# A nanobody on the strands of a DUF1934 protein

The surface this nanobody covers is built mostly from β-strands, with loops at the margins, and mixes hydrophobic side chains with polar and charged ones. It belongs to a bacterial DUF1934 family protein. All structures and outcomes here are computed, and none has been tested in the laboratory.

Target sequence: MENNVNIQTKQVVKQHGNKEKFSHSTQGSWQKRNAEFIRYNEQIDEAQVQVTVKIEDSGVKIIRKGDIKMNLHFVEGEDTITLYEITGGRIPLTVRTHSIIQFVTADGGKLKVHYDLIQDEEKMGTYQYEIIYKEIAK

Starting nanobody: DVQLQESGGGLVQAGGSLRLSCAASGSVLSGGNVGWWRQAPGKEREFVARILPYGITELADSVKGRFTISIDSAENTLALQMNRLKPEDTAVYYCFASKGRDYWGQGTQVTVSS

Co-folded model of the target and the binder:
Amino acid sequence: MENNVNIQTKQVVKQHGNKEKFSHSTQGSWQKRNAEFIRYNEQIDEAQVQVTVKIEDSGVKIIRKGDIKMNLHFVEGEDTITLYEITGGRIPLTVRTHSIIQFVTADGGKLKVHYDLIQDEEKMGTYQYEIIYKEIAK
Amino acid sequence: DVQLQESGGGLVQAGGSLRLSCAASGSVLSGGNVGWWRQAPGKEREFVARILPYGITELADSVKGRFTISIDSAENTLALQMNRLKPEDTAVYYCFASKGRDYWGQGTQVTVSS
């Protein structure tokens, strides 16, 4: 079944001794089948991005498309490869997953992923992604 | 009105280092797509380094491993650390931000002597 949810996201980026935090509240959809799918839209400055979070037993994918394309695949203890695509550029990145923490309830859930991004064997930064989603009461 | 102001340019011998700073008079450095371009005499302006949305950085091939780009959110400044400078790095360096429209600084001269 697919349900409307309230969504809160938090992202933390640590690079070169600097730390930035990004928070976003929106509405989206939550679907449970053999995997969980959470879908929402986000805006970063002028960029409009459609986000799908896929949660399965084997790992987590955060799929971004629109003005920015970046398909992150998280598997604890493993490295995966992605392309960060925007107008005028493509950047190959390695995703190194440190931890995936998930809590699921009858009417929502929470996911937190802690990872590094690596380009050409150089660590670009350390990142945290958090999403909290809860069914909208009707 | 938003303004970008570069500083830190100057004369340095090959192999040396410089750190450029760009101060912004508004909130144009957040959200991504901020960076540095440079222009040598008689050449077109060329990309050097930028910070993209989600904190992803991009560097031109000619400066990878030598230059580092960062933002200091507390000081509202964009920095370019330039190490192992070469004579071909000689140029006017421009701070750039794109937020609704493009903003350019006035430039700072970097001269690398052999």
């Amino acid at each position: 079944m697919e349900n409307n949810v309230n969504i809160q996201t938090k992202q933390v980026v640590k690079q070169h001794g600097n730390k930035e935090k990004f928070s976003h509240s929106t509405q989206g959809s939550w679907q449970k089948r053999n995997a969980e799918f959470i879908r929402y839209n986000e805006q970063i400055d002028e960029a409009q991005v459609q986000v799908t979070v896929k949660i399965e037993d084997s790992g987590v994918k955060i799929i971004r498309k629109g003005d920015i394309k970046m398909n992150l695949h998280f598997v604890e203890g493993e490295d995966t490869i992605t392309l960060y695509e925007i107008t005028g550029g493509r950047i190959p990145l390695t995703v190194r997953t440190h931890s995936i923490i998930q809590f699921v309830t009858a009417d929502g859930g929470k996911l937190k992923v802690h990872y590094d991004l690596i380009q050409d064997e150089e660590k670009m930064g350390t990142y945290q992604y958090e999403i909290i989603y809860k069914e909208i009461a009707k | 009105d938003v303004q970008l102001q570069e500083s830190g340019g100057g004369l340095v011998q090959a192999g040396g280092s410089l750190r450029l700073s760009c101060a912004a008079s508004g909130s144009v450095l957040s959200g991504g797509n901020v960076g540095w371009w440079r222009q040598a005499p008689g050449k077109e302006r060329e990309f050097v380094a930028r910070i993209l949305p989600y904190g992803i950085t991009e560097l031109a091939d000619s400066v990878k491993g030598r230059f580092t780009i960062s933002i200091d959110s507390a000081e509202n400044t964009l920095a370019l650390q330039m190490n192992r400078l070469k004579p071909e790095d000689t140029a006017v360096y421009y701070c750039f931000a794109s937020k609704g429209r493009d903003y350019w600084g006035q430039g700072t001269q970097v001269t690398v002597s052999s």

Numbering runs sequentially along each chain, not by an antibody scheme. Every substitution is in the binder, and each design is compared with the working design, the best so far, which at first is the starting nanobody.

## Design 1: G55V and I56D

What do G55V and I56D, neighbours in CDR2, do to the interaction?

Prediction: The modelled interaction gets much weaker. Beforehand, the G55 backbone hydrogen-bonds to target Q15 and Y127, and I56 rests on target Y84 and L93. Afterwards, the binder has no reliable placement. Burying aspartate among hydrophobic groups is a plausible cost, though valine may also contribute.

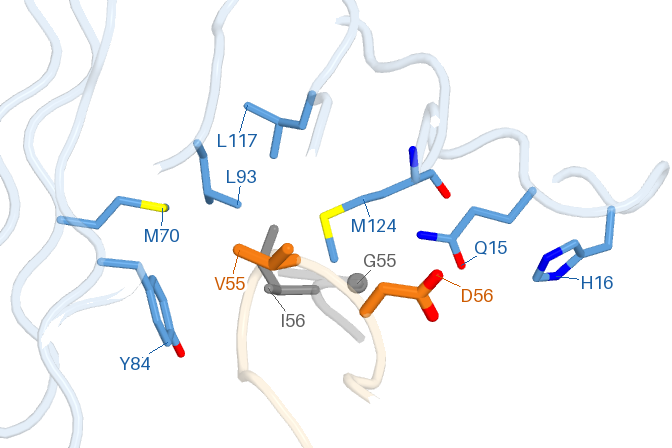
G55V and I56D near target Q15, Y84 and L93, with old side chains gray, new ones orange and target residues blue. These views use one predicted model apiece and draw its polar contacts as dashes; the text follows the consensus of the predictions, so the two can differ.

## Design 2: G31I and L52F

How does the binder fare with G31I in CDR1 and L52F in CDR2?

Prediction: Its modelled interaction weakens, and its position becomes uncertain. The original G31 only grazes target I44 and D45, while L52 lies against target Y84 and I86. Both substitutions add bulk, so either could cause crowding.

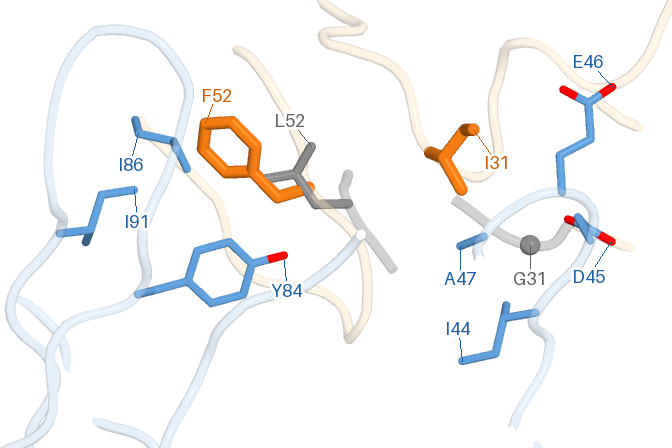
G31I and L52F with target I44, D45, Y84 and I86.

## Design 3: G31S and Y54D

What follows from pairing G31S with Y54D in CDR2?

Prediction: A far weaker modelled interaction results, with no dependable binding geometry. G31 has little contact to lose, but Y54 hydrogen-bonds to target E42 and R64 and packs against them, I44, I68 and M70. Aspartate lacks the ring's reach and could repel E42, making it the likelier cause.

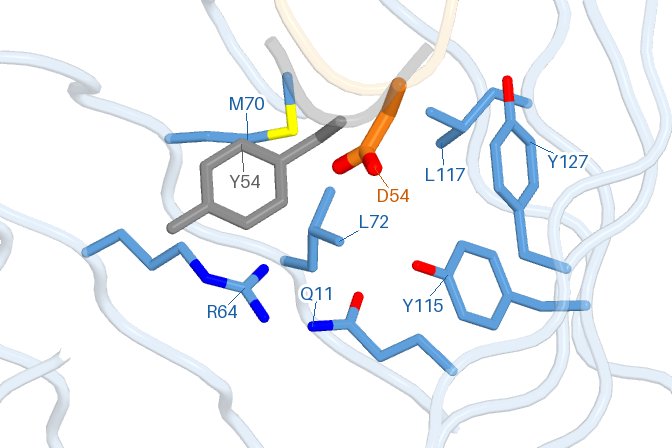
Y54D with target R64, M70 and Y127.

## Design 4: R50Q and P53R

Is the interaction stronger or weaker with R50Q and P53R in CDR2?

Prediction: It is much weaker in the model, which settles on no clear arrangement. R50 merely brushes target I86, T87 and G88. P53 nestles against target I44 and I68, its backbone hydrogen-bonded to Y84. A long, charged arginine probably suits that hydrophobic spot poorly, although it is not tested alone.

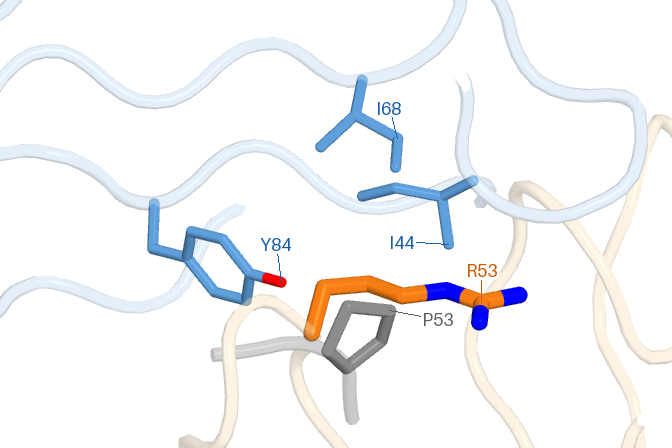
P53R with target I44, I68 and Y84.

## Design 5: S30H and I56F

What happens when S30H in CDR1 accompanies I56F?

Prediction: The modelled interaction weakens sharply, leaving the binder's placement in doubt. S30 only skims target D45, whereas I56 is seated on target Y84 and L93. Phenylalanine is also hydrophobic, so shape may be the problem, but an effect of histidine cannot be excluded.

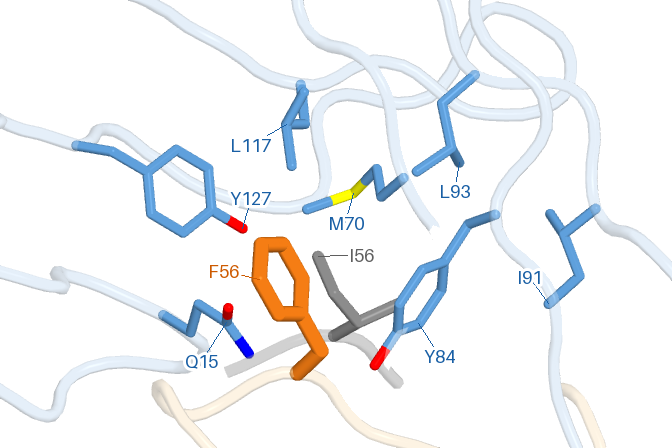
I56F with target Y84, I91 and L93.

## Design 6: S98K

What does S98K in CDR3 do by itself?

Prediction: It strengthens the modelled interaction, and S98K enters the working design. Serine makes glancing contact with target D45, and lysine has no persistent partner. Elsewhere, binder I56 gains packing against target M124. Positive charge might suit the acidic D45 and E46 loop, but the contacts do not directly explain the gain.

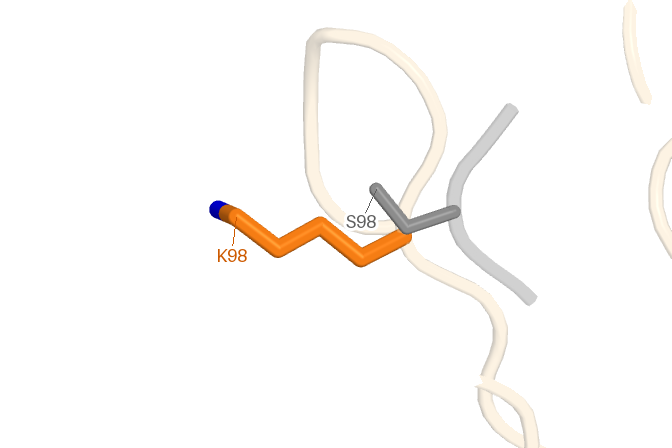
S98K, with no target residue close enough to draw.

## Design 7: S30R and Y54N

How do S30R and Y54N affect the new working design?

Prediction: The modelled interaction becomes far weaker, and no convincing pose emerges. S30 has no lasting target contact, while Y54 hydrogen-bonds to target E42 and packs broadly, including on I44, I68 and M70. Asparagine is neutral, so losing the ring may matter even without charge repulsion, though S30R could share the blame.

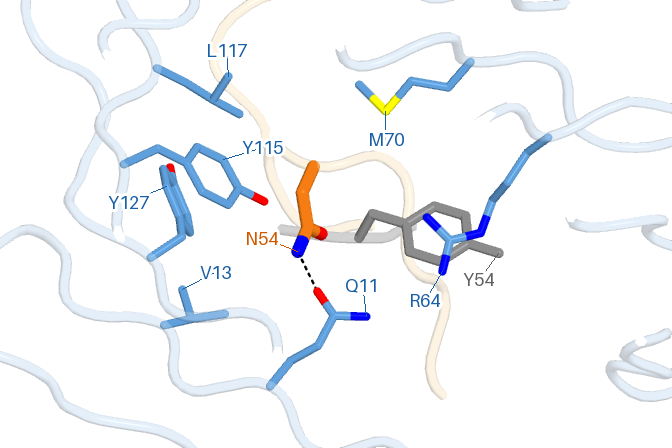
Y54N with target R64, M70 and Y127.

## Design 8: Y54G and G55S

What is the effect of combining Y54G with G55S?

Prediction: Again the modelled interaction is much weaker, and the binder has no trustworthy position. Glycine removes the side chain that spans target E42, I44, R64, I68 and M70, the most obvious loss. Serine might also disturb the backbone hydrogen bonds that G55 makes to target Q15 and Y127.

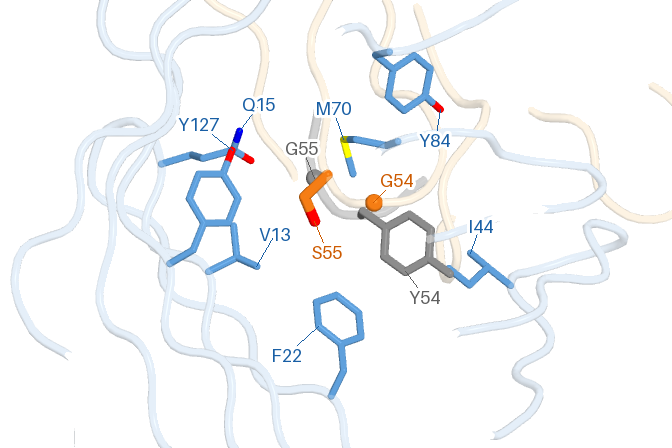
Y54G and G55S with target Q15, I44, M70 and Y127.

## Design 9: G55R and T57Y

Which way do G55R and T57Y in CDR2 move the interaction?

Prediction: The modelled interaction gets much stronger, and both join the working design. R55 keeps glycine's backbone hydrogen bonds to target Q15 and Y127, adding packing on V13 and F22 and a salt bridge to E20. Where T57 scarcely reaches the target, Y57 lies against Q15, H16 and M124.

These additions apparently outweigh the loss of hydrogen bonds from binder S70 and S73 and of the salt bridge between binder K99 and target D45. Neither substitution can take sole credit.

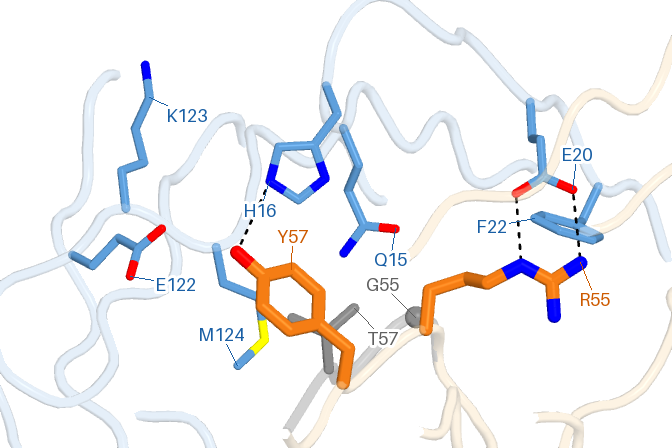
G55R and T57Y with target Q15, H16, E20, F22 and M124.

## Design 10: G32K and P53Y

What comes of G32K in CDR1 together with P53Y?

Prediction: The pair greatly weakens the modelled interaction. Like glycine, K32 hardly meets target D45. Y53 retains contacts with target I44, I68 and Y84 but trades I86 for A47. Despite some new contacts nearby, binder Y54 loses packing on target E42, and binder Y57 on Q15 and H16, suggesting that the larger ring shifts CDR2.

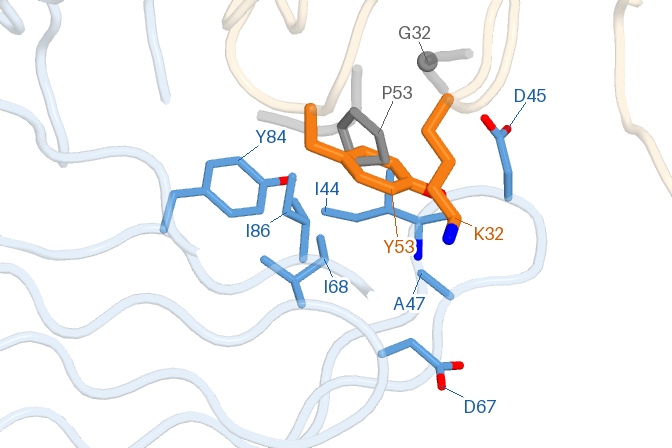
G32K and P53Y with target I44, D45, A47, I68 and Y84.

## Design 11: S30G and Y57M

How does the interaction respond to S30G and Y57M?

Prediction: It grows stronger in the model, so both are carried forward. Position 30 gives up a faint contact with target F22, while M57 covers target Q15, H16 and M124 just as tyrosine does. Binder framework residues I71 and S73 gain hydrogen bonds to target N18, though binder R55 loses its bond to Y127. Either substitution might let the framework settle better.

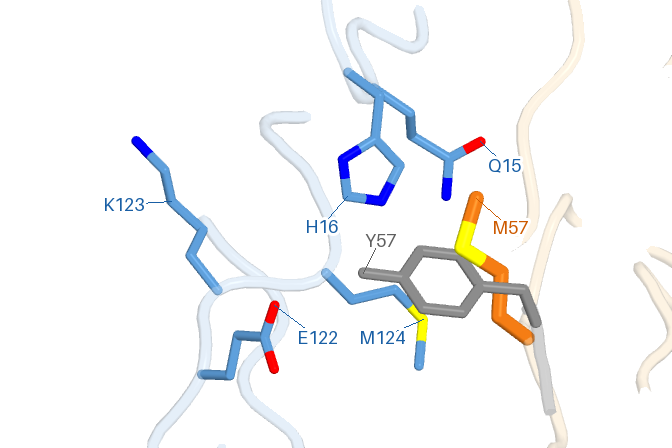
Y57M with target Q15, H16 and M124.

## Design 12: G32N and R55N

What changes with two asparagines, G32N and R55N?

Prediction: The modelled interaction is weaker. N32 preserves glycine's backbone hydrogen bond to target D45. N55 contacts target V13, Q15, F22 and Y127 but cannot form arginine's salt bridge to E20. That loss may contribute, as may those of binder I56 with target L93, S70 with H16 and I71 with N18.

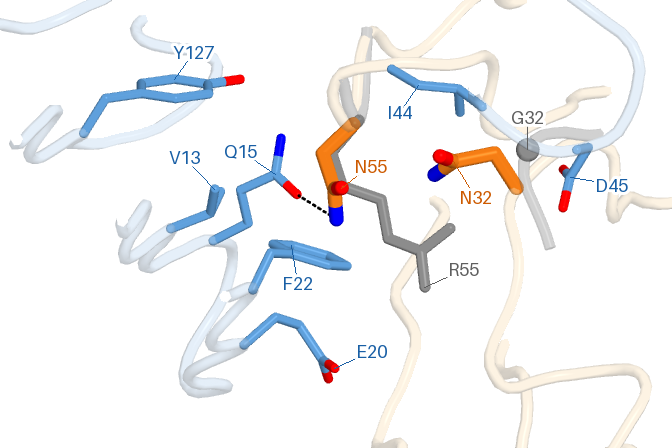
G32N and R55N with target V13, Q15, E20 and D45.

## Design 13: G31R

What difference does G31R make alone?

Prediction: The modelled interaction stays about level, and the working design keeps G31. Glycine only grazes target D45, whereas arginine packs against target F22 and I44 and hydrogen-bonds to D45 through its backbone. The cost of ordering a flexible side chain may offset these contacts.

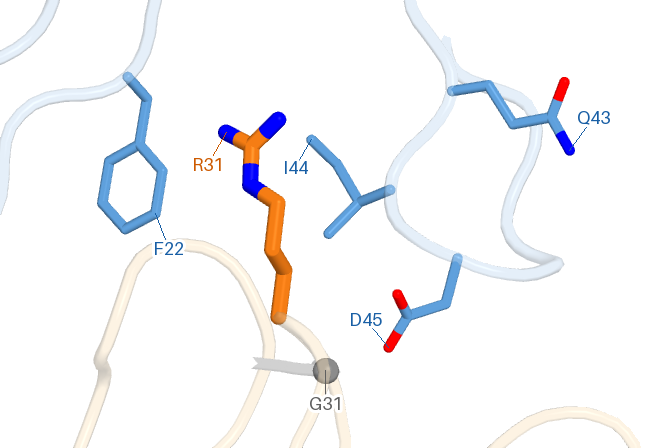
G31R with target F22, I44 and D45.

## Design 14: P53I

How does P53I compare with the working design?

Prediction: It gives a weaker modelled interaction. Isoleucine keeps proline's packing on target I44 and I68 and its backbone bond to Y84, but loses I86. Binder S70 also leaves target H16, and binder S73 exchanges hydrogen bonds to N18 for packing on E20, while binder R55 regains Y127. Proline's compact, rigid ring may position the loop better.

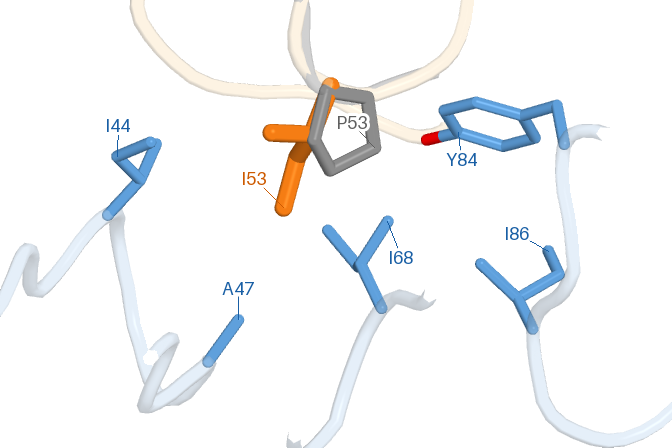
P53I with target I44, I68, Y84 and I86.

## Design 15: L52N

What does L52N do on its own?

Prediction: The modelled interaction becomes much weaker. Leucine's packing against target Y84 turns into a hydrogen bond. Binder P53 loses its backbone bond to Y84, binder G32 loses its bond to D45, and binder I56 moves from target M124 toward M70 and L117. A polar group seems a poor replacement for hydrophobic support here.

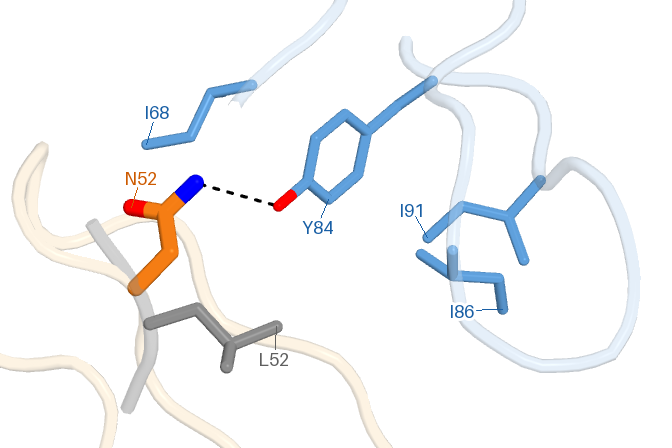
L52N with target Y84, I86 and I91.

## What the target wants from a binder

Design 11 is the best overall, carrying S30G, G55R, T57M and S98K relative to the start. Its modelled interaction is much stronger than the starting nanobody's, and its interface is predicted with confidence.

Final sequence: DVQLQESGGGLVQAGGSLRLSCAASGSVLGGGNVGWWRQAPGKEREFVARILPYRIMELADSVKGRFTISIDSAENTLALQMNRLKPEDTAVYYCFAKKGRDYWGQGTQVTVSS

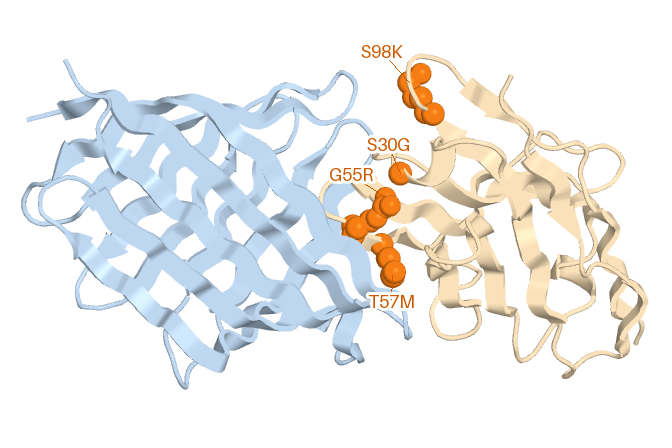
The final complex, with the target pale blue, the binder pale orange and side chains that differ from the start as orange spheres.

The predictions favor an interface carried by CDR2: hydrophobic L52 against target Y84, compact P53 against I44, I68 and I86, and aromatic Y54 reaching E42 and R64 across I44, I68 and M70. They also favor aliphatic I56 on target Y84, I91, L93 and M124, a long, positive side chain at 55 reaching E20, and a sizeable, uncharged one at 57 covering Q15, H16 and M124. Support for positions 54 to 57 comes only from paired substitutions.

At the edges, the favored design has framework contacts with target H16 and N18, and backbone hydrogen bonds from binder G32 and G100 to target D45 and E46. Lysine at 98 is predicted to help, without a steady contact of its own.

The predictions argue most directly against asparagine at 52 and isoleucine at 53. Less certainly, they discourage removing the ring at 54, adding bulk at 52 or 53, and placing an acid or an aromatic ring at 56.